Q: The target is a GCN5-like N-acetyltransferase from Bacillales: MLKVLKVVTDEQIQDAFNVRTKVFVEEQNVPSELEIDELEAEAAHFVLYNEGLPIGAGRFRVVDNYGKIERICVLKDQRKSGAGVLIMNAIEGYAKSFPLNLLKLNAQISAIPFYEKLGYTVVSSEFLDAGIPHKTMEKHI

The starting binder is a nanobody: QLQLVESGGGLVQAGGSMRLSCAASRNIRSDLVGWHRQAPGKQRELVAKILFQFISYADSVKGRFTISRDNTKNTVYLQMNSLKVEDTAVYYCAAVDLRIRKRYWGQGTQVTVSS

Here is the predicted structure of the unmutated complex.
Amino acid sequence: MLKVLKVVTDEQIQDAFNVRTKVFVEEQNVPSELEIDELEAEAAHFVLYNEGLPIGAGRFRVVDNYGKIERICVLKDQRKSGAGVLIMNAIEGYAKSFPLNLLKLNAQISAIPFYEKLGYTVVSSEFLDAGIPHKTMEKHI
Amino acid sequence: QLQLVESGGGLVQAGGSMRLSCAASRNIRSDLVGWHRQAPGKQRELVAKILFQFISYADSVKGRFTISRDNTKNTVYLQMNSLKVEDTAVYYCAAVDLRIRKRYWGQGTQVTVSS
Repeated sequence: MLKVLKVVTDEQIQDAFNVRTKVFVEEQNVPSELEIDELEAEAAHFVLYNEGLPIGAGRFRVVDNYGKIERICVLKDQRKSGAGVLIMNAIEGYAKSFPLNLLKLNAQISAIPFYEKLGYTVVSSEFLDAGIPHKTMEKHI
Repeated sequence: QLQLVESGGGLVQAGGSMRLSCAASRNIRSDLVGWHRQAPGKQRELVAKILFQFISYADSVKGRFTISRDNTKNTVYLQMNSLKVEDTAVYYCAAVDLRIRKRYWGQGTQVTVSS
């Protein structure tokens, strides 16, 4: 049973950051000092469990008048149809509790088709973030 | 709900070492903890931060300062080596409760590096 939670406990914080470590630092080789940033303090954190096992994470923060979705990840061996969608649905549902009409994210190039299926559109040229090519995408809500 | 108390500041000669302590009133093992400093006439700046195994430093202190923690004492440390006159500042401990997005500050401790 797949379940996404907004973090409210110490264990859930540790689970979310362990998943981010495995995906971004260990799999994608993001330097660990870049993975943790000062914006952690402003974000709501999310963790995806599969039968109690943490397998996915993400974060959300309000920036001026839009919602910023960041750090979306699923463990490599758990990348099934729907896991990333469940995380995005939970974060987007949370975003509706704010007076926002726009969501933004910086997508790795390989993930653009995933976000397009969720209603995001590319709005920038390509740029590097931690050495990985990205584009900014938006969704009106 | 979280109190932070810094200690260990004082006067030290350039090239010397000093260790600051930040004692917390509760377990902070899942908090984002940082040391900040504010020199006279300047804005407060982040010096070092720690969350679980993630550690980062400002460029101006890399290789000289080390952040660490002892969860059994609810304490975070800043070991400062090869101190320079420009390290003179009030040093503040901050902790962020990531569950509720609330930041707490200590009162600060003065570090003065003399030539």

How does it sit?

A: All structures and outcomes here are predicted, not measured. Numbering is sequential along each chain, not by an antibody scheme.

The binder's Phe52 in CDR2 and Leu98 in CDR3 rest against target Ile13 and Phe17. CDR2 also reaches target Ile36, while CDR3 runs past target Ala41. Each step mutates the baseline, the best binder so far, and only improvements carry forward.

Q: Does p.Leu98Pro/p.Arg101Gln strengthen the binder's hold?

A: No, predicted binding gets far weaker, with no reliable placement. Leu98 covers target Ile13, Phe17 and Glu40, and Arg101 lies along target Glu42 to Ala44. Proline may distort CDR3, but either mutation could be responsible.

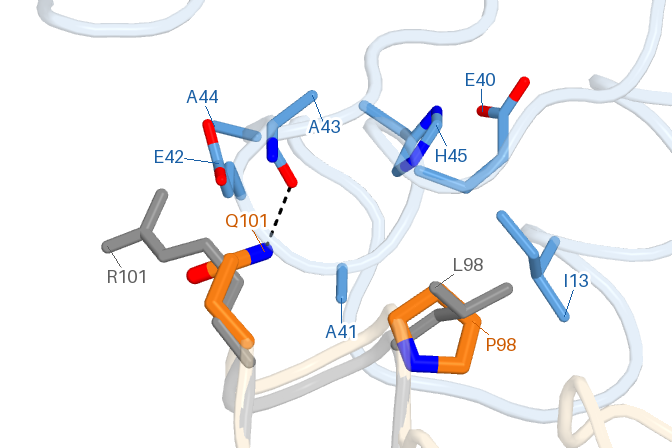
Mutations p.Leu98Pro/p.Arg101Gln, old side chains gray and new orange, with target residues including Ile13, Glu40 and Ala43 in blue. In every panel, a dashed line is a polar contact in that particular model; only those that persist from model to model count as bonds in the text.

Q: With p.Arg29Tyr/p.Ser30Gly/p.Phe54Ser, would binding remain the same?

A: No, it is predicted to fall sharply, and the docking becomes uncertain. Serine probably cannot replace Phe54's packing against target Thr21, Ser32, Glu35 and Ile36, though the CDR1 changes may also matter.

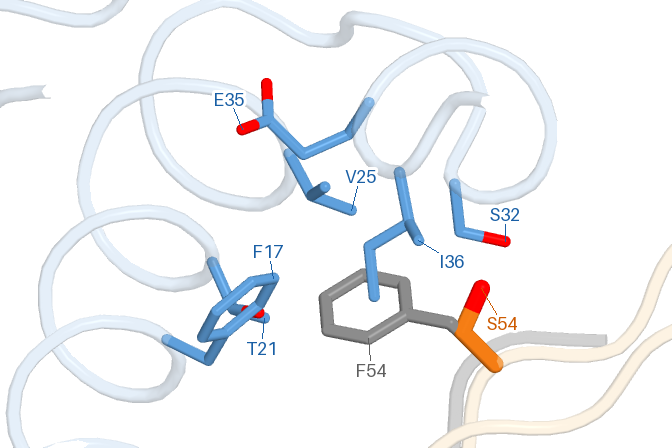
Mutation p.Phe54Ser near target Thr21, Ser32 and Ile36.

Q: Would p.Phe52Tyr/p.Arg101Asn strengthen the grip?

A: No, it weakens the modelled grip. Tyr52 keeps the ring's contacts and adds a hydrogen bond to target Gln14's backbone. The shorter Asn101 bonds to target Ala43's backbone but loses target Glu42, Ala44 and Tyr94. Neither effect is isolated.

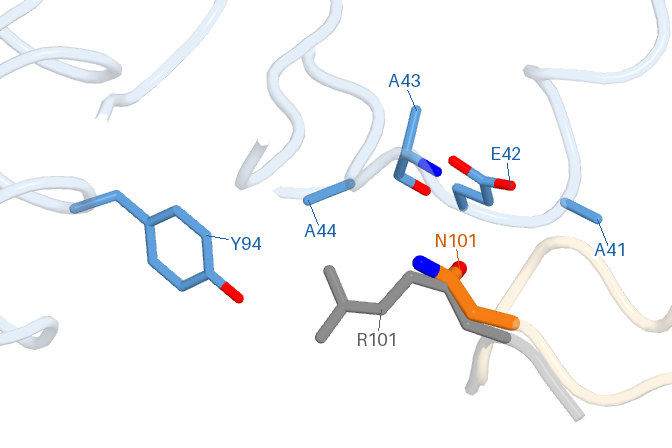
Mutation p.Arg101Asn near target Ala43 and Tyr94.

Q: Does p.Leu32Lys improve the hold?

A: No, computed binding is far weaker, without a dependable pose. Leu32 in CDR1 leans on target Glu40. Lysine offers an opposite charge, but leucine's branched, nonpolar shape may matter more.

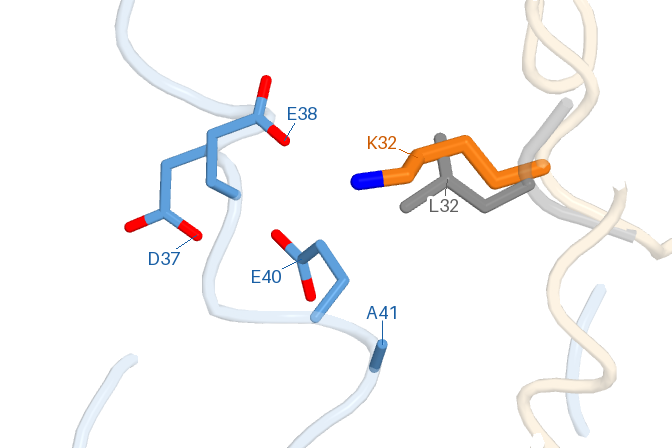
Mutation p.Leu32Lys near target Asp37, Glu38 and Glu40.

Q: If p.Ser56Thr were the only difference, would binding remain the same?

A: Yes, roughly, in the prediction, so Ser56 stays. This CDR2 serine rests against target Glu33, whereas threonine only grazes it, apparently at little cost.

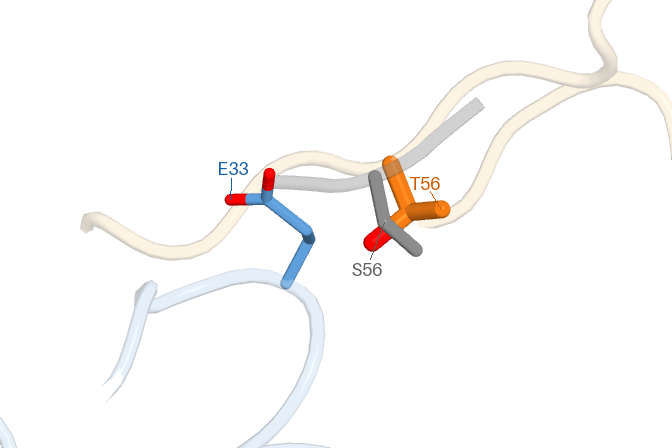
Mutation p.Ser56Thr beside target Glu33.

Q: Would p.Arg101Gln/p.Arg103Lys tighten the grip?

A: Yes, predicted binding strengthens, and both join the baseline. Gln101 gives up arginine's hydrogen bond to target Tyr94, settles against target Ala41 and Ala43, and bonds to the latter's backbone, a good match for an amide. Lys103 loses a faint contact with target Ala41. The credit cannot be divided, but Pro98 now looks the likelier problem in the first step.

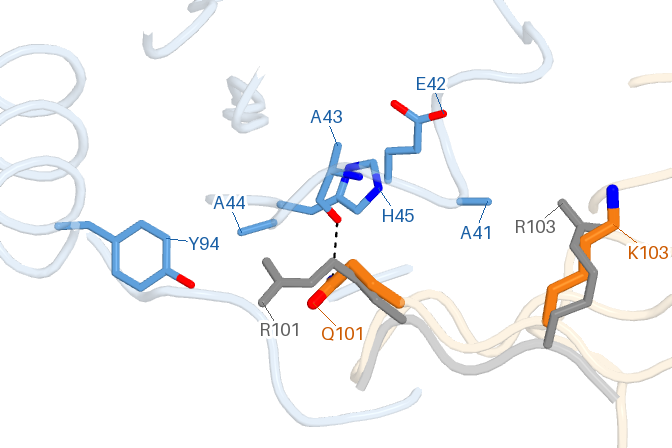
Mutations p.Arg101Gln/p.Arg103Lys near target Ala41, Ala43 and Tyr94.

Q: Does p.Ser30Gly/p.Gln53Val/p.Phe54Tyr strengthen the hold?

A: No, modelled binding gets much weaker. Gly30 loosens from target Asp10, and Val53 loses a light touch on target Thr21. Tyr54 hydrogen-bonds to that threonine but leaves target Ser32. The binder also loses Phe52's contact with target Phe17 and Lys49's salt bridge to target Glu38, suggesting a wider disturbance.

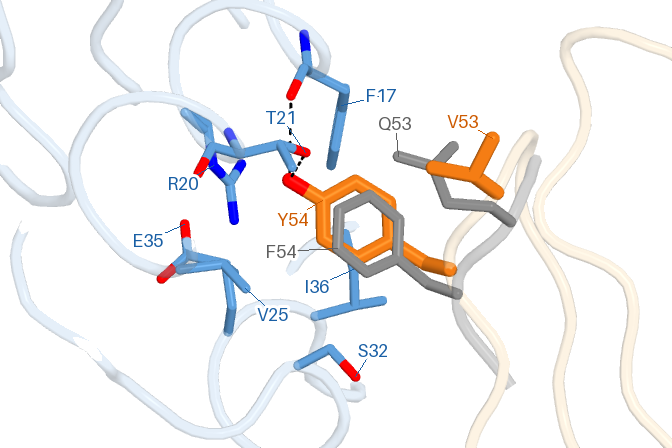
Mutations p.Gln53Val/p.Phe54Tyr near target Thr21, Ser32 and Ile36.

Q: With p.Phe54Leu alone, would binding remain the same?

A: Yes, it is predicted to stay about level, and the baseline stands. Leucine drops target Thr21 but keeps target Ser32 and Ile36, so a ring seems unnecessary here.

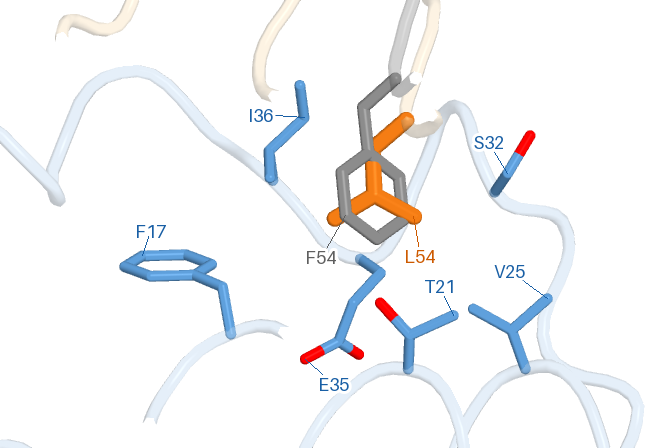
Mutation p.Phe54Leu near target Thr21, Ser32 and Ile36.

Q: Would p.Lys49Asn/p.Leu98Tyr strengthen the grip?

A: No, the computed grip weakens greatly, and no convincing complex forms. Lys49 in CDR2 bonds to target Ile36's backbone and pairs with target Glu38. Losing that could hurt, as could crowding target Ile13 and Phe17 with tyrosine.

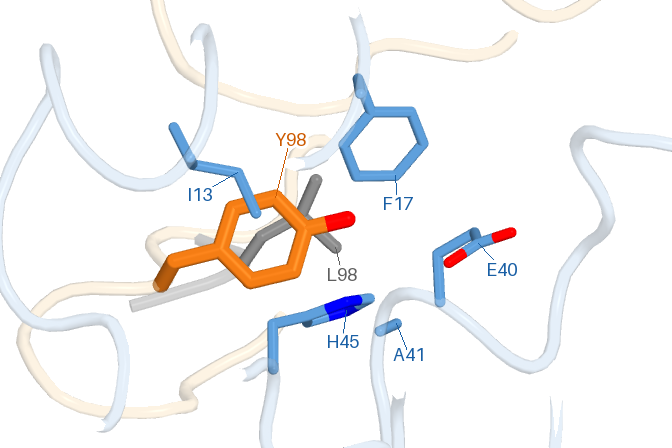
Mutation p.Leu98Tyr near target Ile13, Phe17 and Glu40.

Q: Does p.Arg29Ser/p.Phe54Leu improve the hold?

A: Yes, predicted binding strengthens, and both are kept. Since Leu54 alone is neutral, Ser29 appears to make the difference, perhaps indirectly: arginine brushes target Asp10, while serine has no lasting contact. The binder's Ser56 gains a hydrogen bond to target Glu33's backbone, and its Lys49 loses the salt bridge.

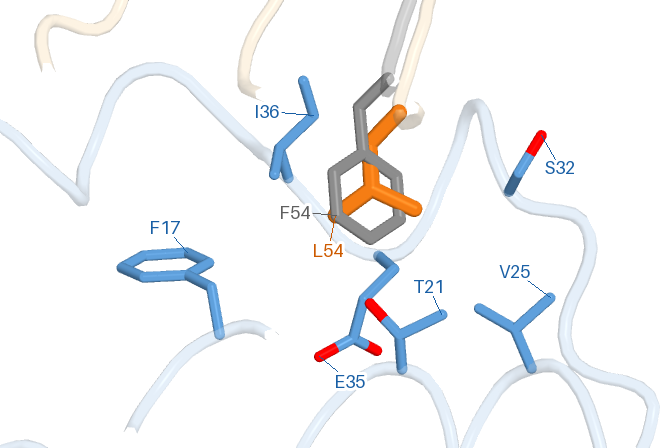
Mutation p.Phe54Leu beside target Ser32 and Ile36.

Q: If p.Lys102Gln were the only change, would binding remain the same?

A: Yes, the prediction is about the same, so Lys102 stays. Neither side chain at this CDR3 position steadily touches the target, which probably explains the indifference.

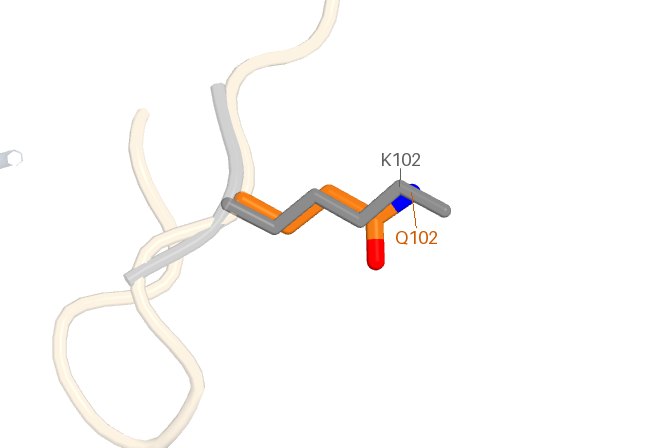
Mutation p.Lys102Gln, with no target residue close enough to show.

Q: Would p.Val96Thr tighten the grip?

A: No, it weakens the modelled grip. Both residues sit against target Ala41, and the binder's Lys49 even regains its salt bridge. A hydroxyl may be poorly suited to facing alanine's methyl group.

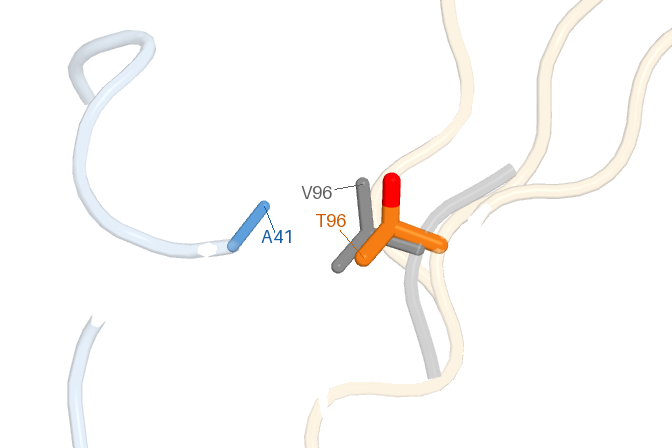
Mutation p.Val96Thr beside target Ala41.

Q: Does p.Leu54Thr/p.Leu98Tyr/p.Gln101Val strengthen the hold?

A: No, predicted binding is far weaker, and the binder finds no clear position. Three contact sites change together, at target Ile36, Phe17 and Ala43. Tyr98 is again suspect, but not isolated.

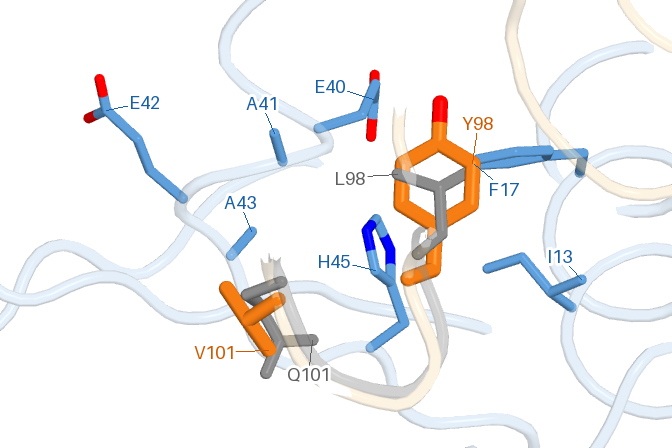
Mutations p.Leu98Tyr/p.Gln101Val near target Ile13, Phe17 and Ala43.

Q: With p.Ser30Ala/p.Val96Ala/p.Arg99Thr, would binding remain the same?

A: No, it is predicted to increase, and all three enter the baseline. Ala30 still meets target Asp10. Thr99 keeps target Val8 and Thr9 but gives up arginine's salt bridge to that aspartate. Ala96 eases away from target Ala41, which the binder's Leu98 now reaches. Smaller side chains may let CDR3 settle better.

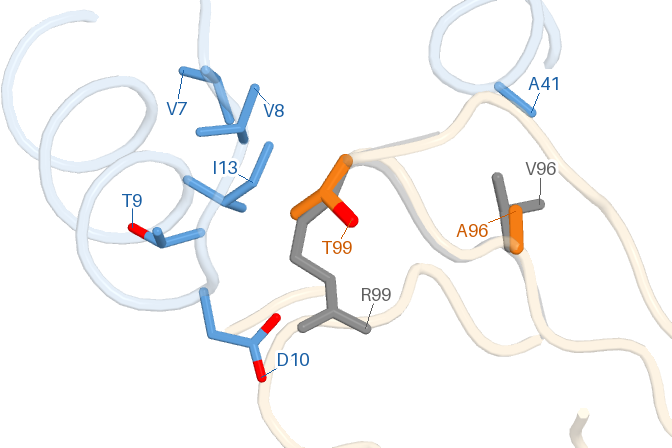
Mutations p.Val96Ala/p.Arg99Thr near target Val8, Thr9, Asp10 and Ala41.

Q: Would p.Leu54Asp/p.Gln101Leu strengthen the grip?

A: No, the computed grip is much weaker. Asp54 loses target Ser32 and puts a charge against nonpolar target Ile36, in an already acidic stretch. Leu101 loses the hydrogen bond to target Ala43's backbone. Both plausibly hurt.

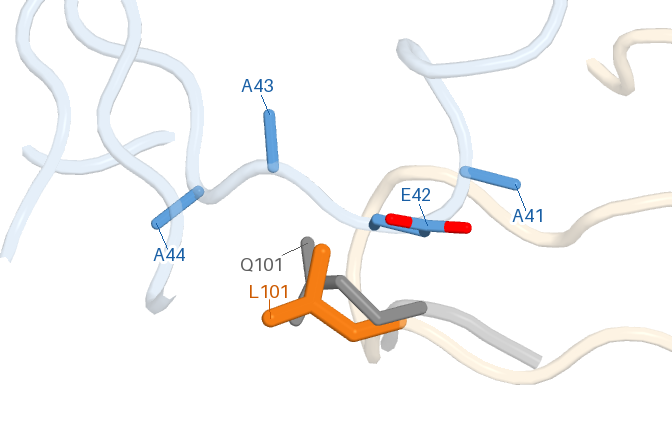
Mutation p.Gln101Leu near target Ala41 and Ala43.

Q: Does p.Phe52Gly/p.Gln101Leu improve the hold?

A: No, predicted binding drops steeply. Glycine abandons target Ile13, Gln14 and Phe17, while Leu101 again lacks the backbone bond. The binder's Asp31 also approaches target Asp10, possibly adding repulsion.

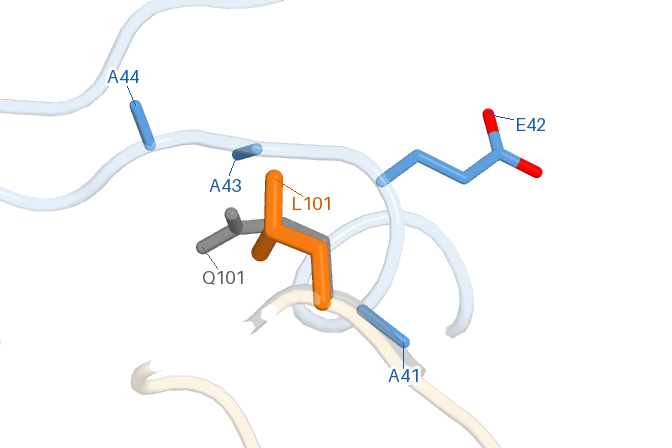
Mutation p.Gln101Leu alongside target Ala41 to Ala44.

Q: If p.Phe52Trp were the only difference, would binding remain the same?

A: No, it is expected to decrease. Tryptophan touches the same three target residues as phenylalanine, but the binder's Leu54 loses target Ser32. The larger ring may nudge CDR2 aside.

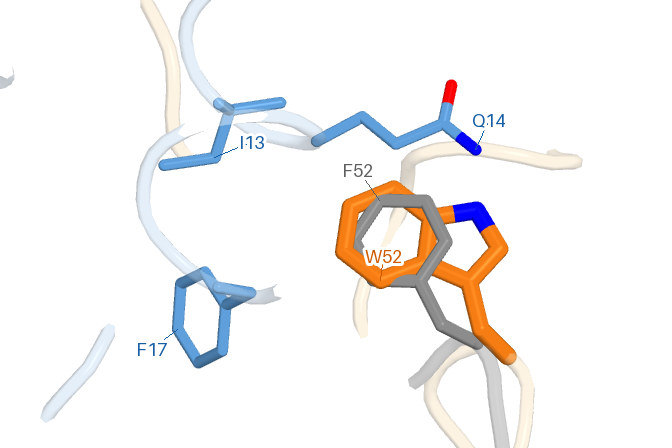
Mutation p.Phe52Trp against target Ile13, Gln14 and Phe17.

Q: Would p.Lys49Asn strengthen the grip?

A: Yes, it strengthens predicted binding and is kept. Asparagine only skims target Ile36, Asp37 and Glu38, giving up lysine's hydrogen bond and salt bridge, so these contacts do not explain the gain. The result points to Tyr98 as the trouble in their earlier pairing, although the baseline differs.

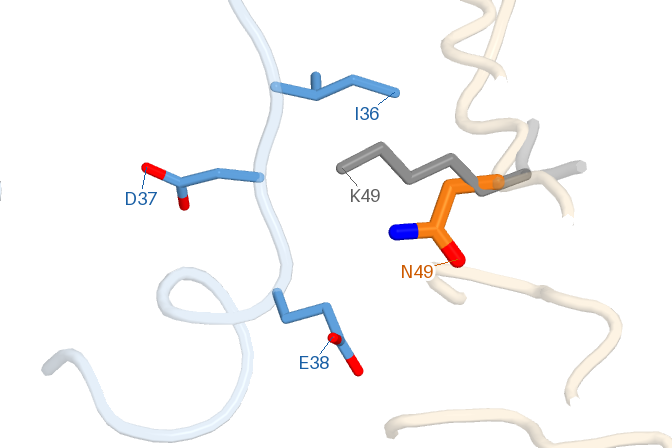
Mutation p.Lys49Asn near target Ile36, Asp37 and Glu38.

Q: Which design is best overall?

A: It carries p.Arg29Ser/p.Ser30Ala/p.Lys49Asn/p.Phe54Leu/p.Val96Ala/p.Arg99Thr/p.Arg101Gln/p.Arg103Lys and is predicted to bind far better than the start, with a confidently modelled interface.

Its sequence is: QLQLVESGGGLVQAGGSMRLSCAASRNISADLVGWHRQAPGKQRELVANILFQLISYADSVKGRFTISRDNTKNTVYLQMNSLKVEDTAVYYCAAADLTIQKKYWGQGTQVTVSS

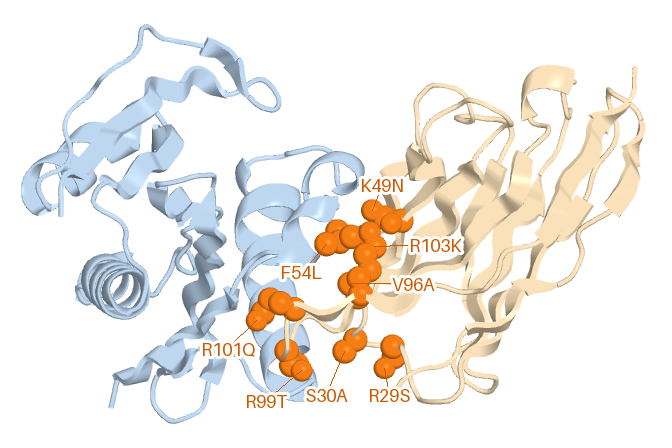
The whole final complex, target pale blue and binder pale orange, with mutated side chains as orange spheres.

Q: What does this target want from a binder?

A: The predictions favor a well-fitted nonpolar core: the binder's Phe52 and Leu98 on target Ile13 and Phe17, its Leu51 and Leu54 on target Ile36, and its Leu32 on target Glu40. Around that, they favor neutral hydrogen bonds to the target backbone, from Ser56 to target Glu33 and from Gln101 to target Ala43, and, taken together, smaller residues at binder positions 29, 30, 49, 96 and 99.

They disfavor tryptophan at binder position 52, lysine at 32 and threonine at 96. Combined mutations also warn against proline or tyrosine at 98, serine, threonine, tyrosine or aspartate at 54, glycine at 52, and nonpolar residues at 101. Although the site is acidic and the binder's Lys103 ends up paired with target Glu38, every predicted improvement removes a positive charge, so fit appears to count for more than charge matching.